# Editing a nanobody against F-box protein At1g48060

The target is the F-box protein At1g48060 from Arabidopsis thaliana.

Target sequence: MKPQEEEEKNENMARKRSKSSSSLSIPLDIATDIFLRLPAKSVVRFSCVAKHWSSITTAPYFTNSFETRPNLLFFFKEADRFFVVTVPKPNRRPNESVSHTSSQILDSYQTPYPKHSCFTIKTESVHGLICFQRGTKPIVWNPTMRKFKPLRKPDKSWESLTVFLGYDPLERTHKVVAMPCDKASDECRILTLGSADQESWRTVKTNYKHHPSRGNRKNNYGPCRCINGVLYYLAEIDRHRLIGKFAFLGHSNVKNSLPMWVLEGEKKGEWSTYNFLPLSHYDRRLEFHFKLIGITNDGELIYVPNTVFKTFEVIYIDPIRKTFSLVKYEGVADKGFRQRNGLGEDKPLRGIQYSPNHVETLLSL

Starting nanobody, numbered sequentially rather than by an antibody scheme: DVQLVESGGGLVQPGGSLRLSCVASGFTFDSYSMGWVRQAPGKGLEWVSDISYSGDTGYADSVKGRFAISRDNAKNTLYLQMNRLKPEDTAVYYCAAEIEITWDNEYEFDYAGQGTQVTVSS

The two are predicted to dock like this:
């Protein structure tokens, strides 16, 4: 389905569901349809202009219906500031094997870095939210609404934990899952977001004692993914590393292959291994400057630079069609961006965190 | 297998100059971004300068205008020309490949050398 057709379908559904008599100059259902098609920053701006616009855009029906196309989110810290940038992923072109294109950023902002906060581990972006942890305290972030929400510790007795983020499409709620990570356990804690007055952790037992595995700095693709309400993650049982219930991209001992483990269908415990061409097949010099951070919902491998000097480029590879796309994003890392943001021209950008498959959400935290 | 061997350090008076060299072996040098980090006595690591595989350079504010990084891919050698040296430049200087500074300000490298001492004192 083309994005344009999907937007038209969503507008028609919104018109069907939204009936209100509170509009002053434009019927409410028409205004709702218009707002559902706008970028999130425009919706936020209009909600600041008039009370009835704000009542439309903050209503649960609207925030649950609003969704943008997936994009790439990245963020970094410089001095005491926190910079956030969103870029579009390129359109798929079935007949092009190699492309070099330029694109504009979708949005960028900066905010003061929260005092005494340190974000060392994050989840993937799941339905527009990202969860960090600092020690044993989870922190949920909505990059679109520019809000952070600290959560209660899942268990005061846990000295270390790993946090996962999932989304239940039937309930239309996010769930935060916490597990102890330095000892095997058959318990986890789950918290459902979205209830303004009820954010408590509940205990869930698993069938096996296990603990989540950690990634490393060169395998920065996430150890966790939520697919159709099911959370998949890497785990260890009995001191051996196990690959969980999803496709996982790993490094092999062989430089010229990129293994991917895929859980087959409904048959539990069956895995298939696929080997794809590594980045060095397409350009050997790029492999050491780019790292694999994940895979798009369309199955494309995403490679991002380790350090950003004067240009910001991202590589997208379709491993099935064997296509290579390098996209230079304008408005990031260049002289103009650095001057507007008080960044030095001679200092490379570092410590950049990336979240593929990010959608904009108006969900209030 | 992989070695980064620094040389060219020593004792120098304030205002003096030194040229550090780093000879690399065991990997495809021209495919890596290379750089220098330093560690002053009793201090943590401090990034000094980088040069990308394509020749783009970066400098810390404390050395900008005084230090110049360069590479010779034919000789697998990284250089750091240090001019107008100050006592606060006293440190062990490490050659490193693919310097990364994490979100929480920790240093990571693909490779790093053993270091060469630079001492600036009168």

Every structure and every verdict on binding here comes from a prediction of the interface, not from a measurement.

## 1. Thr28 to Ile

Thr28, in the binder's CDR1, makes no lasting contact with the target. Benchmarked against the parent, here the starting design, the Ile variant ranks about equally for predicted binding. Ile28 rests against target Arg284, but contacts elsewhere both come and go, so the trade is probably even. The edit is not kept.

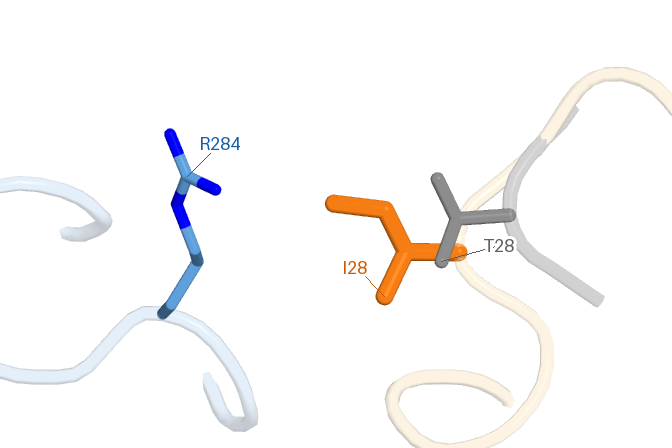
Thr28 to Ile beside target Arg284, with the old side chain gray, the new one orange and the target blue. Here and below, any dashes link polar atoms that lie close in one sampled model; the text goes by what most predictions agree on, which may be fewer bonds.

## 2. Ser33 to Ala, Asp104 to Ser

Binder Ser33 in CDR1 hydrogen-bonds to target His289, and Asp104 in CDR3 lies against target Cys118. Following these edits, predicted binding is reduced, and the parent stays. The variant cannot be placed reliably, so there are no new contacts to read. Losing the Ser33 hydroxyl may matter, but either edit could be responsible.

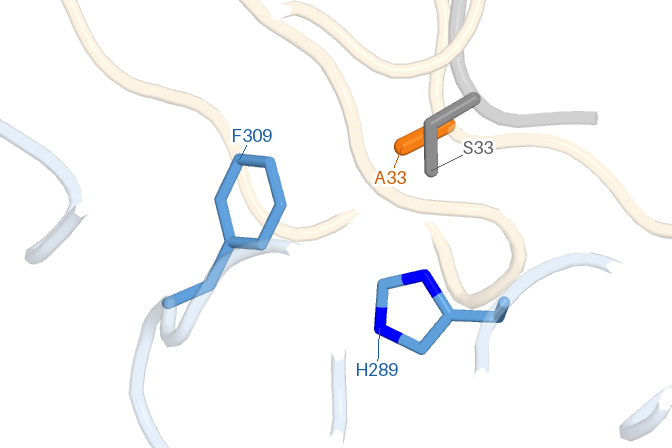
Ser33 to Ala, with target His289 and Phe309.

## 3. Ser33 to His

This time Ser33, the partner of target His289, changes alone. The computed effect is neutral for binding, and the edit is dropped. His33 sits against target His289 and Phe309, where ring packing plausibly makes up for the lost hydrogen bond. The serine hydroxyl itself therefore looks replaceable.

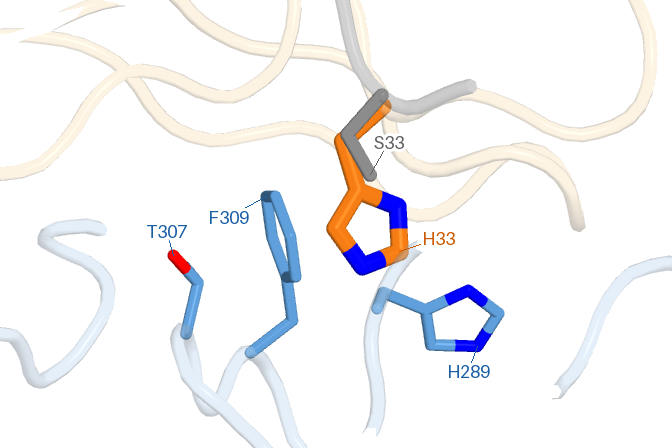
Ser33 to His, with target His289, Thr307 and Phe309.

## 4. Glu98 to Gln

Glu98, at the base of the binder's CDR3, hydrogen-bonds to target Asn306. After the edit, the binder is predicted to hold the target more tightly than the parent does, and Gln98 is carried forward.

Gln98 bonds to the backbone of target Phe288, while binder Glu100 settles against Asn306. The salt bridge from binder Glu108 to target Arg217 is lost. An amide can donate a hydrogen bond to a backbone carbonyl, which a carboxylate cannot, and that is the likely advantage.

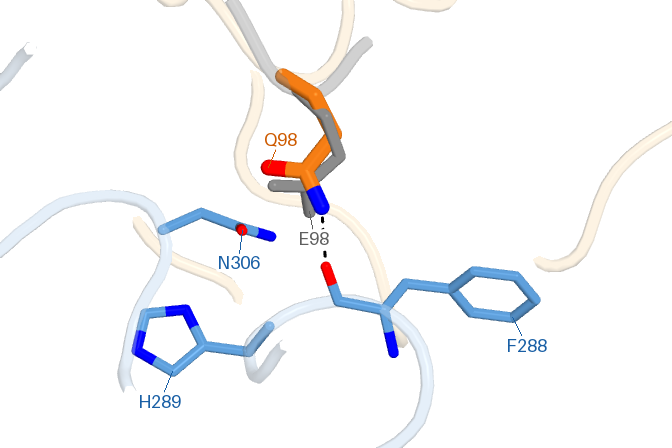
Glu98 to Gln, with target Phe288, His289 and Asn306.

## 5. Asp56 to Tyr, Gln98 to Glu

Binder Asp56 in CDR2 lies against target Phe309, and Gln98 bonds to the backbone of target Phe288. Should these edits be adopted, the target is expected to be held far more weakly, so the parent stands.

No trustworthy binding mode emerges. Going back to Glu98 presumably gives up the earlier gain, but the starting design docks with that residue. This casts suspicion on the bulky Tyr56 too, without isolating it.

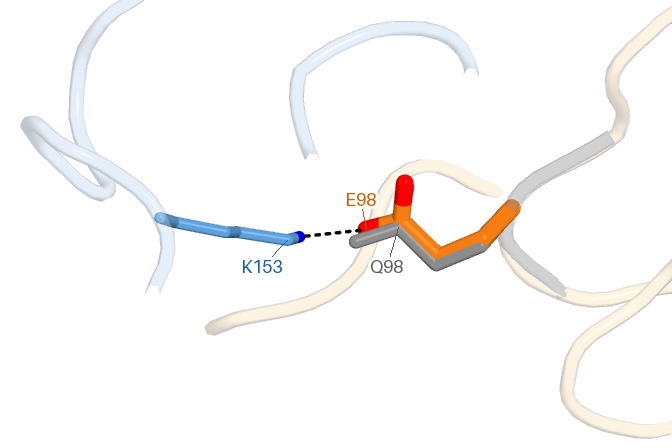
Gln98 to Glu, with the old binder laid onto the new pose and target Lys153 drawn.

## 6. Tyr107 to Trp

Tyr107, in the binder's CDR3, has no consistent partner on the target. Set against the parent, the Trp variant ranks higher for predicted binding and becomes the new parent.

Trp107 reaches target Arg350, with no other contacts changing. The larger indole probably spans a gap that the phenol does not, and its electron-rich face is a good match for arginine.

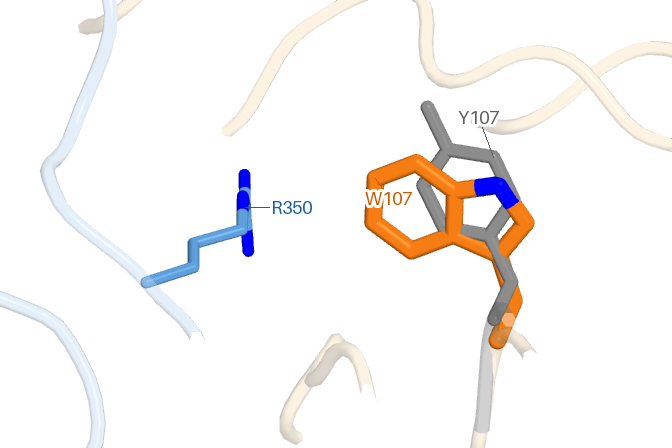
Tyr107 to Trp beside target Arg350.

## 7. Ser54 to Tyr, Asp104 to Glu, Asn105 to Gly

Binder Ser54 in CDR2 has no stable contact. In CDR3, Asp104 now forms a salt bridge with target Arg217, and Asn105 grazes target Lys77. With these edits, modelled binding is essentially unaltered, and the parent stays.

Tyr54 only brushes target His289 and Phe309, Glu104 skims target Thr120 and Asn220, and Gly105 has no steady partner. Binder Asp30 and Ser31 gain polar contacts with target Arg284, to no net benefit. The edits could be individually neutral or could cancel.

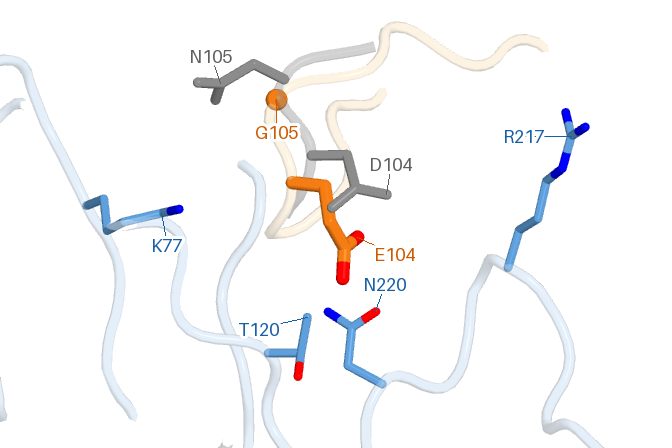
Asp104 to Glu and Asn105 to Gly, with target Lys77, Thr120, Arg217 and Asn220.

## 8. Tyr32 to Met, Asn105 to Tyr

Binder Tyr32 in CDR1 leans on target Phe288, while Asn105 only just reaches target Lys77. The predicted effect on binding is neutral, and neither edit is kept.

Met32 still covers Phe288, and Tyr105 lies against target Lys77 and His116. CDR1 also engages target Arg284, but binder Tyr53 leaves target Leu286 and binder Glu100 loses its bond to target Thr307. These losses may offset the added packing.

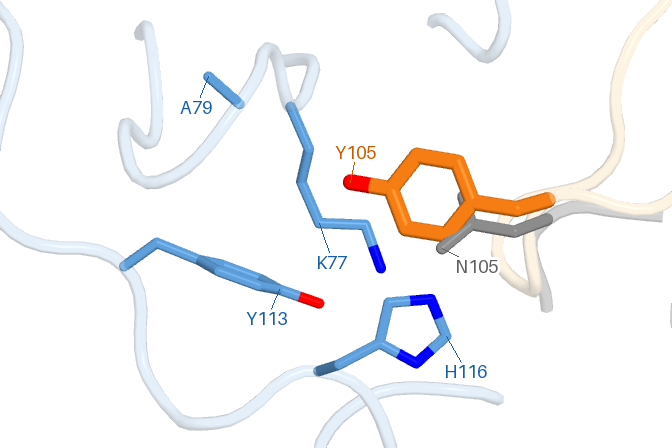
Asn105 to Tyr, with target Lys77, Ala79, Tyr113 and His116.

## 9. Asp50 to Glu, Asp104 to Glu, Asn105 to Gly

Binder Asp50, at the start of CDR2, touches target Phe309 and pairs with target Arg350. Asp104 pairs with target Arg217, and Asn105 grazes target Lys77. After these edits, the modelled binder holds on about as tightly as the parent, which is retained.

Both glutamates preserve the salt bridges, Glu50 still touches Phe309, and Glu104 adds packing against target Thr120. Gly105 makes no lasting contact. The longer acids seem to do much the same job as the shorter ones.

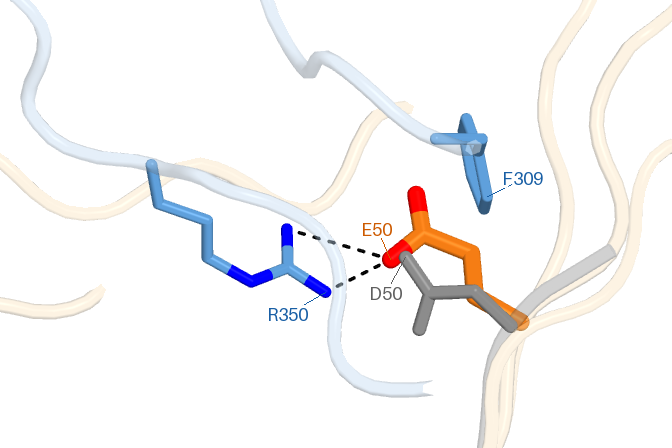
Asp50 to Glu, with target Phe309 and Arg350.

## 10. Asp104 to Glu, Asn105 to Gly

The CDR3 pair now changes on its own, starting from the same salt bridge to target Arg217 and light touch on target Lys77. With these edits adopted, the target is predicted to be held more tightly, and both are carried forward.

The contacts do not readily explain this. Glu104 gives up the salt bridge and merely skims target Thr120, and Gly105 has no steady partner, though binder Tyr53 gains packing against target Arg285. Glycine may relax the loop, but neither edit is tested alone. In hindsight, Tyr54 and Glu50 may each have masked the pair's benefit.

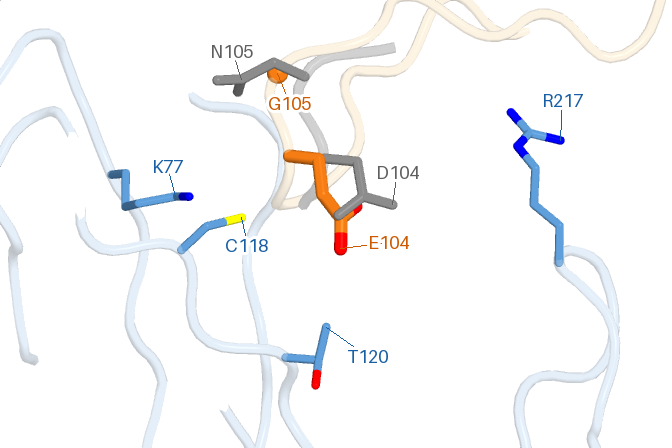
Asp104 to Glu and Asn105 to Gly, with target Lys77, Cys118, Thr120 and Arg217.

## 11. Ser31 to Thr, Ser54 to Arg, Glu106 to Gln, Glu108 to Gln

Binder Ser31 in CDR1 bonds to the backbone of target Arg284 and touches target Arg285 and Phe288. Binder Ser54 and Glu106 lack stable partners, while Glu108 in CDR3 is again paired with target Arg217. Following these edits, predicted binding is slightly enhanced, and all four are kept.

Arg54 hydrogen-bonds to target Thr311 and forms a salt bridge with target Glu313. Thr31 retains only Arg285, and neither glutamine engages the target steadily. The small gain could reflect the new polar contacts or the binder's reduced negative charge, and cannot be assigned to one edit.

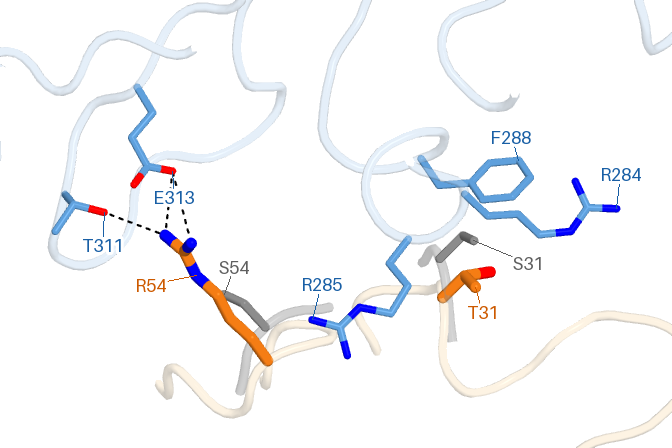
Ser31 to Thr and Ser54 to Arg, with target Arg284, Arg285, Phe288, Thr311 and Glu313.

## 12. Trp103 to Phe

Trp103, in the binder's CDR3, nestles among target Phe75, Phe76, Lys77, Phe82, Ile121 and Gln353. Its backbone bonds to Lys77, and its side chain to the backbone of target Phe119. The Phe variant ranks about level with the parent for computed binding, so Trp stays.

Phe103 fills much the same pocket and keeps the Lys77 bond, trading the Phe119 hydrogen bond for packing. The pocket seems to accept either aromatic ring, although a new backbone bond from binder Ile101 to target Gly351 and a salt bridge from binder Glu104 to target Arg217 may also compensate.

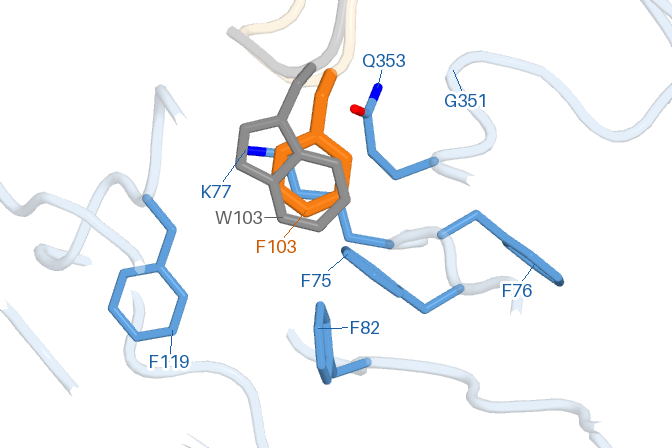
Trp103 to Phe among target Phe75, Phe76, Lys77, Phe82, Phe119, Gly351 and Gln353.

## 13. Thr57 to Lys

Thr57, in the binder's CDR2, makes only glancing contact with target Phe309 and Lys310. The modelled effect is neutral for binding, and the edit is left out. Lys57 brushes target Phe309 and Asp346 without forming a salt bridge, so its charge probably remains mostly solvated.

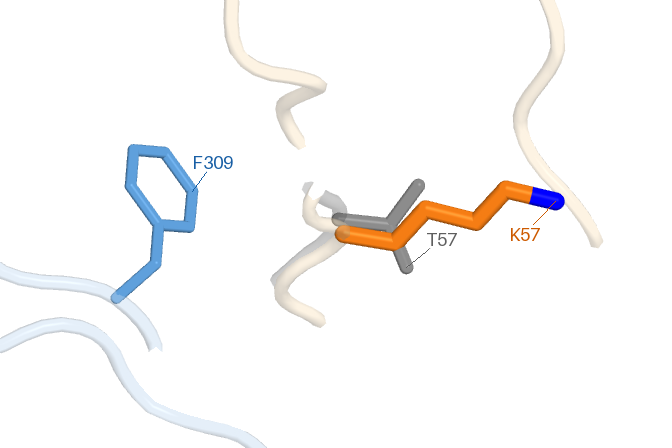
Thr57 to Lys beside target Phe309.

## 14. Asp56 to Ile, Ile101 to Trp

Binder Asp56 rests against target Phe309, and Ile101 in CDR3 against target Arg350. Were these edits adopted, the predicted hold on the target would be far weaker, and both are rejected.

The placement is too uncertain to interpret. Trp101 might crowd Arg350, or Ile56 might disturb CDR2. Both variants that replace Asp56 fare very poorly, but each carries another edit.

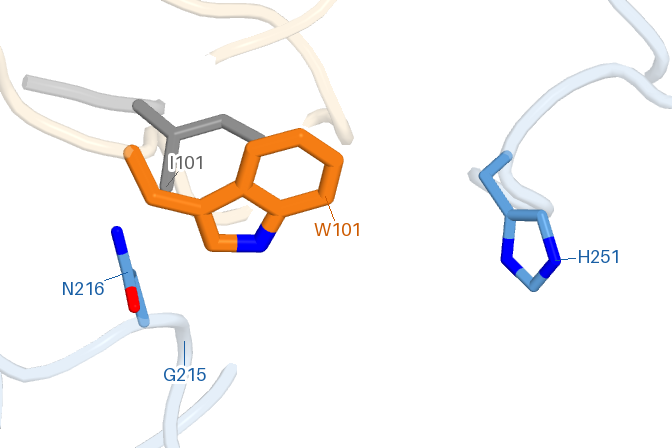
Ile101 to Trp, with the old binder laid onto the new pose and target Gly215, Asn216 and His251 drawn.

## 15. Arg54 to Ser

This edit reverts binder Arg54, which bonds to target Thr311 and pairs with target Glu313. Following the reversion, predicted binding is about unchanged, and the parent keeps Arg54.

Ser54 loses those interactions and just grazes target Arg285, while other contacts shift around it. The arginine's salt bridge thus appears dispensable, perhaps because it scarcely repays the cost of shedding water.

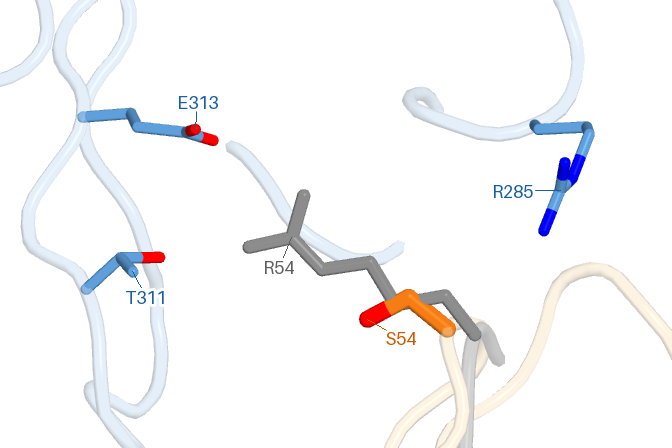
Arg54 to Ser, with target Arg285, Thr311 and Glu313.

## The resulting design and what the target wants

The best design is variant 11, which also inherits the edits of variants 4, 6 and 10. It ranks far above the start for predicted binding, and its interface is modelled with moderate confidence.

Final sequence: DVQLVESGGGLVQPGGSLRLSCVASGFTFDTYSMGWVRQAPGKGLEWVSDISYRGDTGYADSVKGRFAISRDNAKNTLYLQMNRLKPEDTAVYYCAAQIEITWEGQWQFDYAGQGTQVTVSS

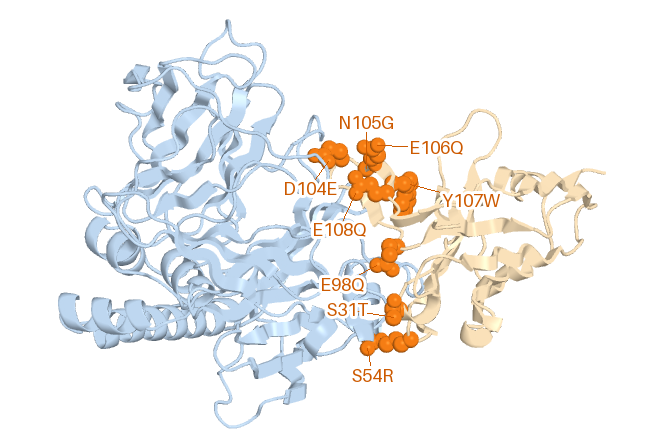
The final complex, with the target pale blue, the binder pale orange and side chains that differ from the start as orange spheres.

The predictions favor an aromatic residue, Trp or Phe, at binder position 103, in the pocket lined by target Phe75, Phe76 and Phe82. They also favor surrounding target Arg350 with the acid of binder Asp50 and the hydrophobic surfaces of Trp47, Ile101 and Trp107, where Trp outperforms Tyr.

Along the target helix bearing Arg285, Phe288 and His289, binder Tyr32 and Tyr53 supply packing, and position 98 does better with an amide than an acid. Target Phe309 is covered by binder Asp50, Ser52 and Asp56, and target Asp346 is held by binder Lys64 and the Tyr59 backbone. Binder Glu104 and Gly105 are favored as a pair, despite making little contact.

The substitutions tried at binder positions 28, 33, 54 and 57 show no clear predicted benefit of their own. The combinations to avoid are Ala33 with Ser104 and, above all, Tyr56 with Glu98 or Ile56 with Trp101, so the cautious choice is to keep Asp56, Gln98 and Ile101.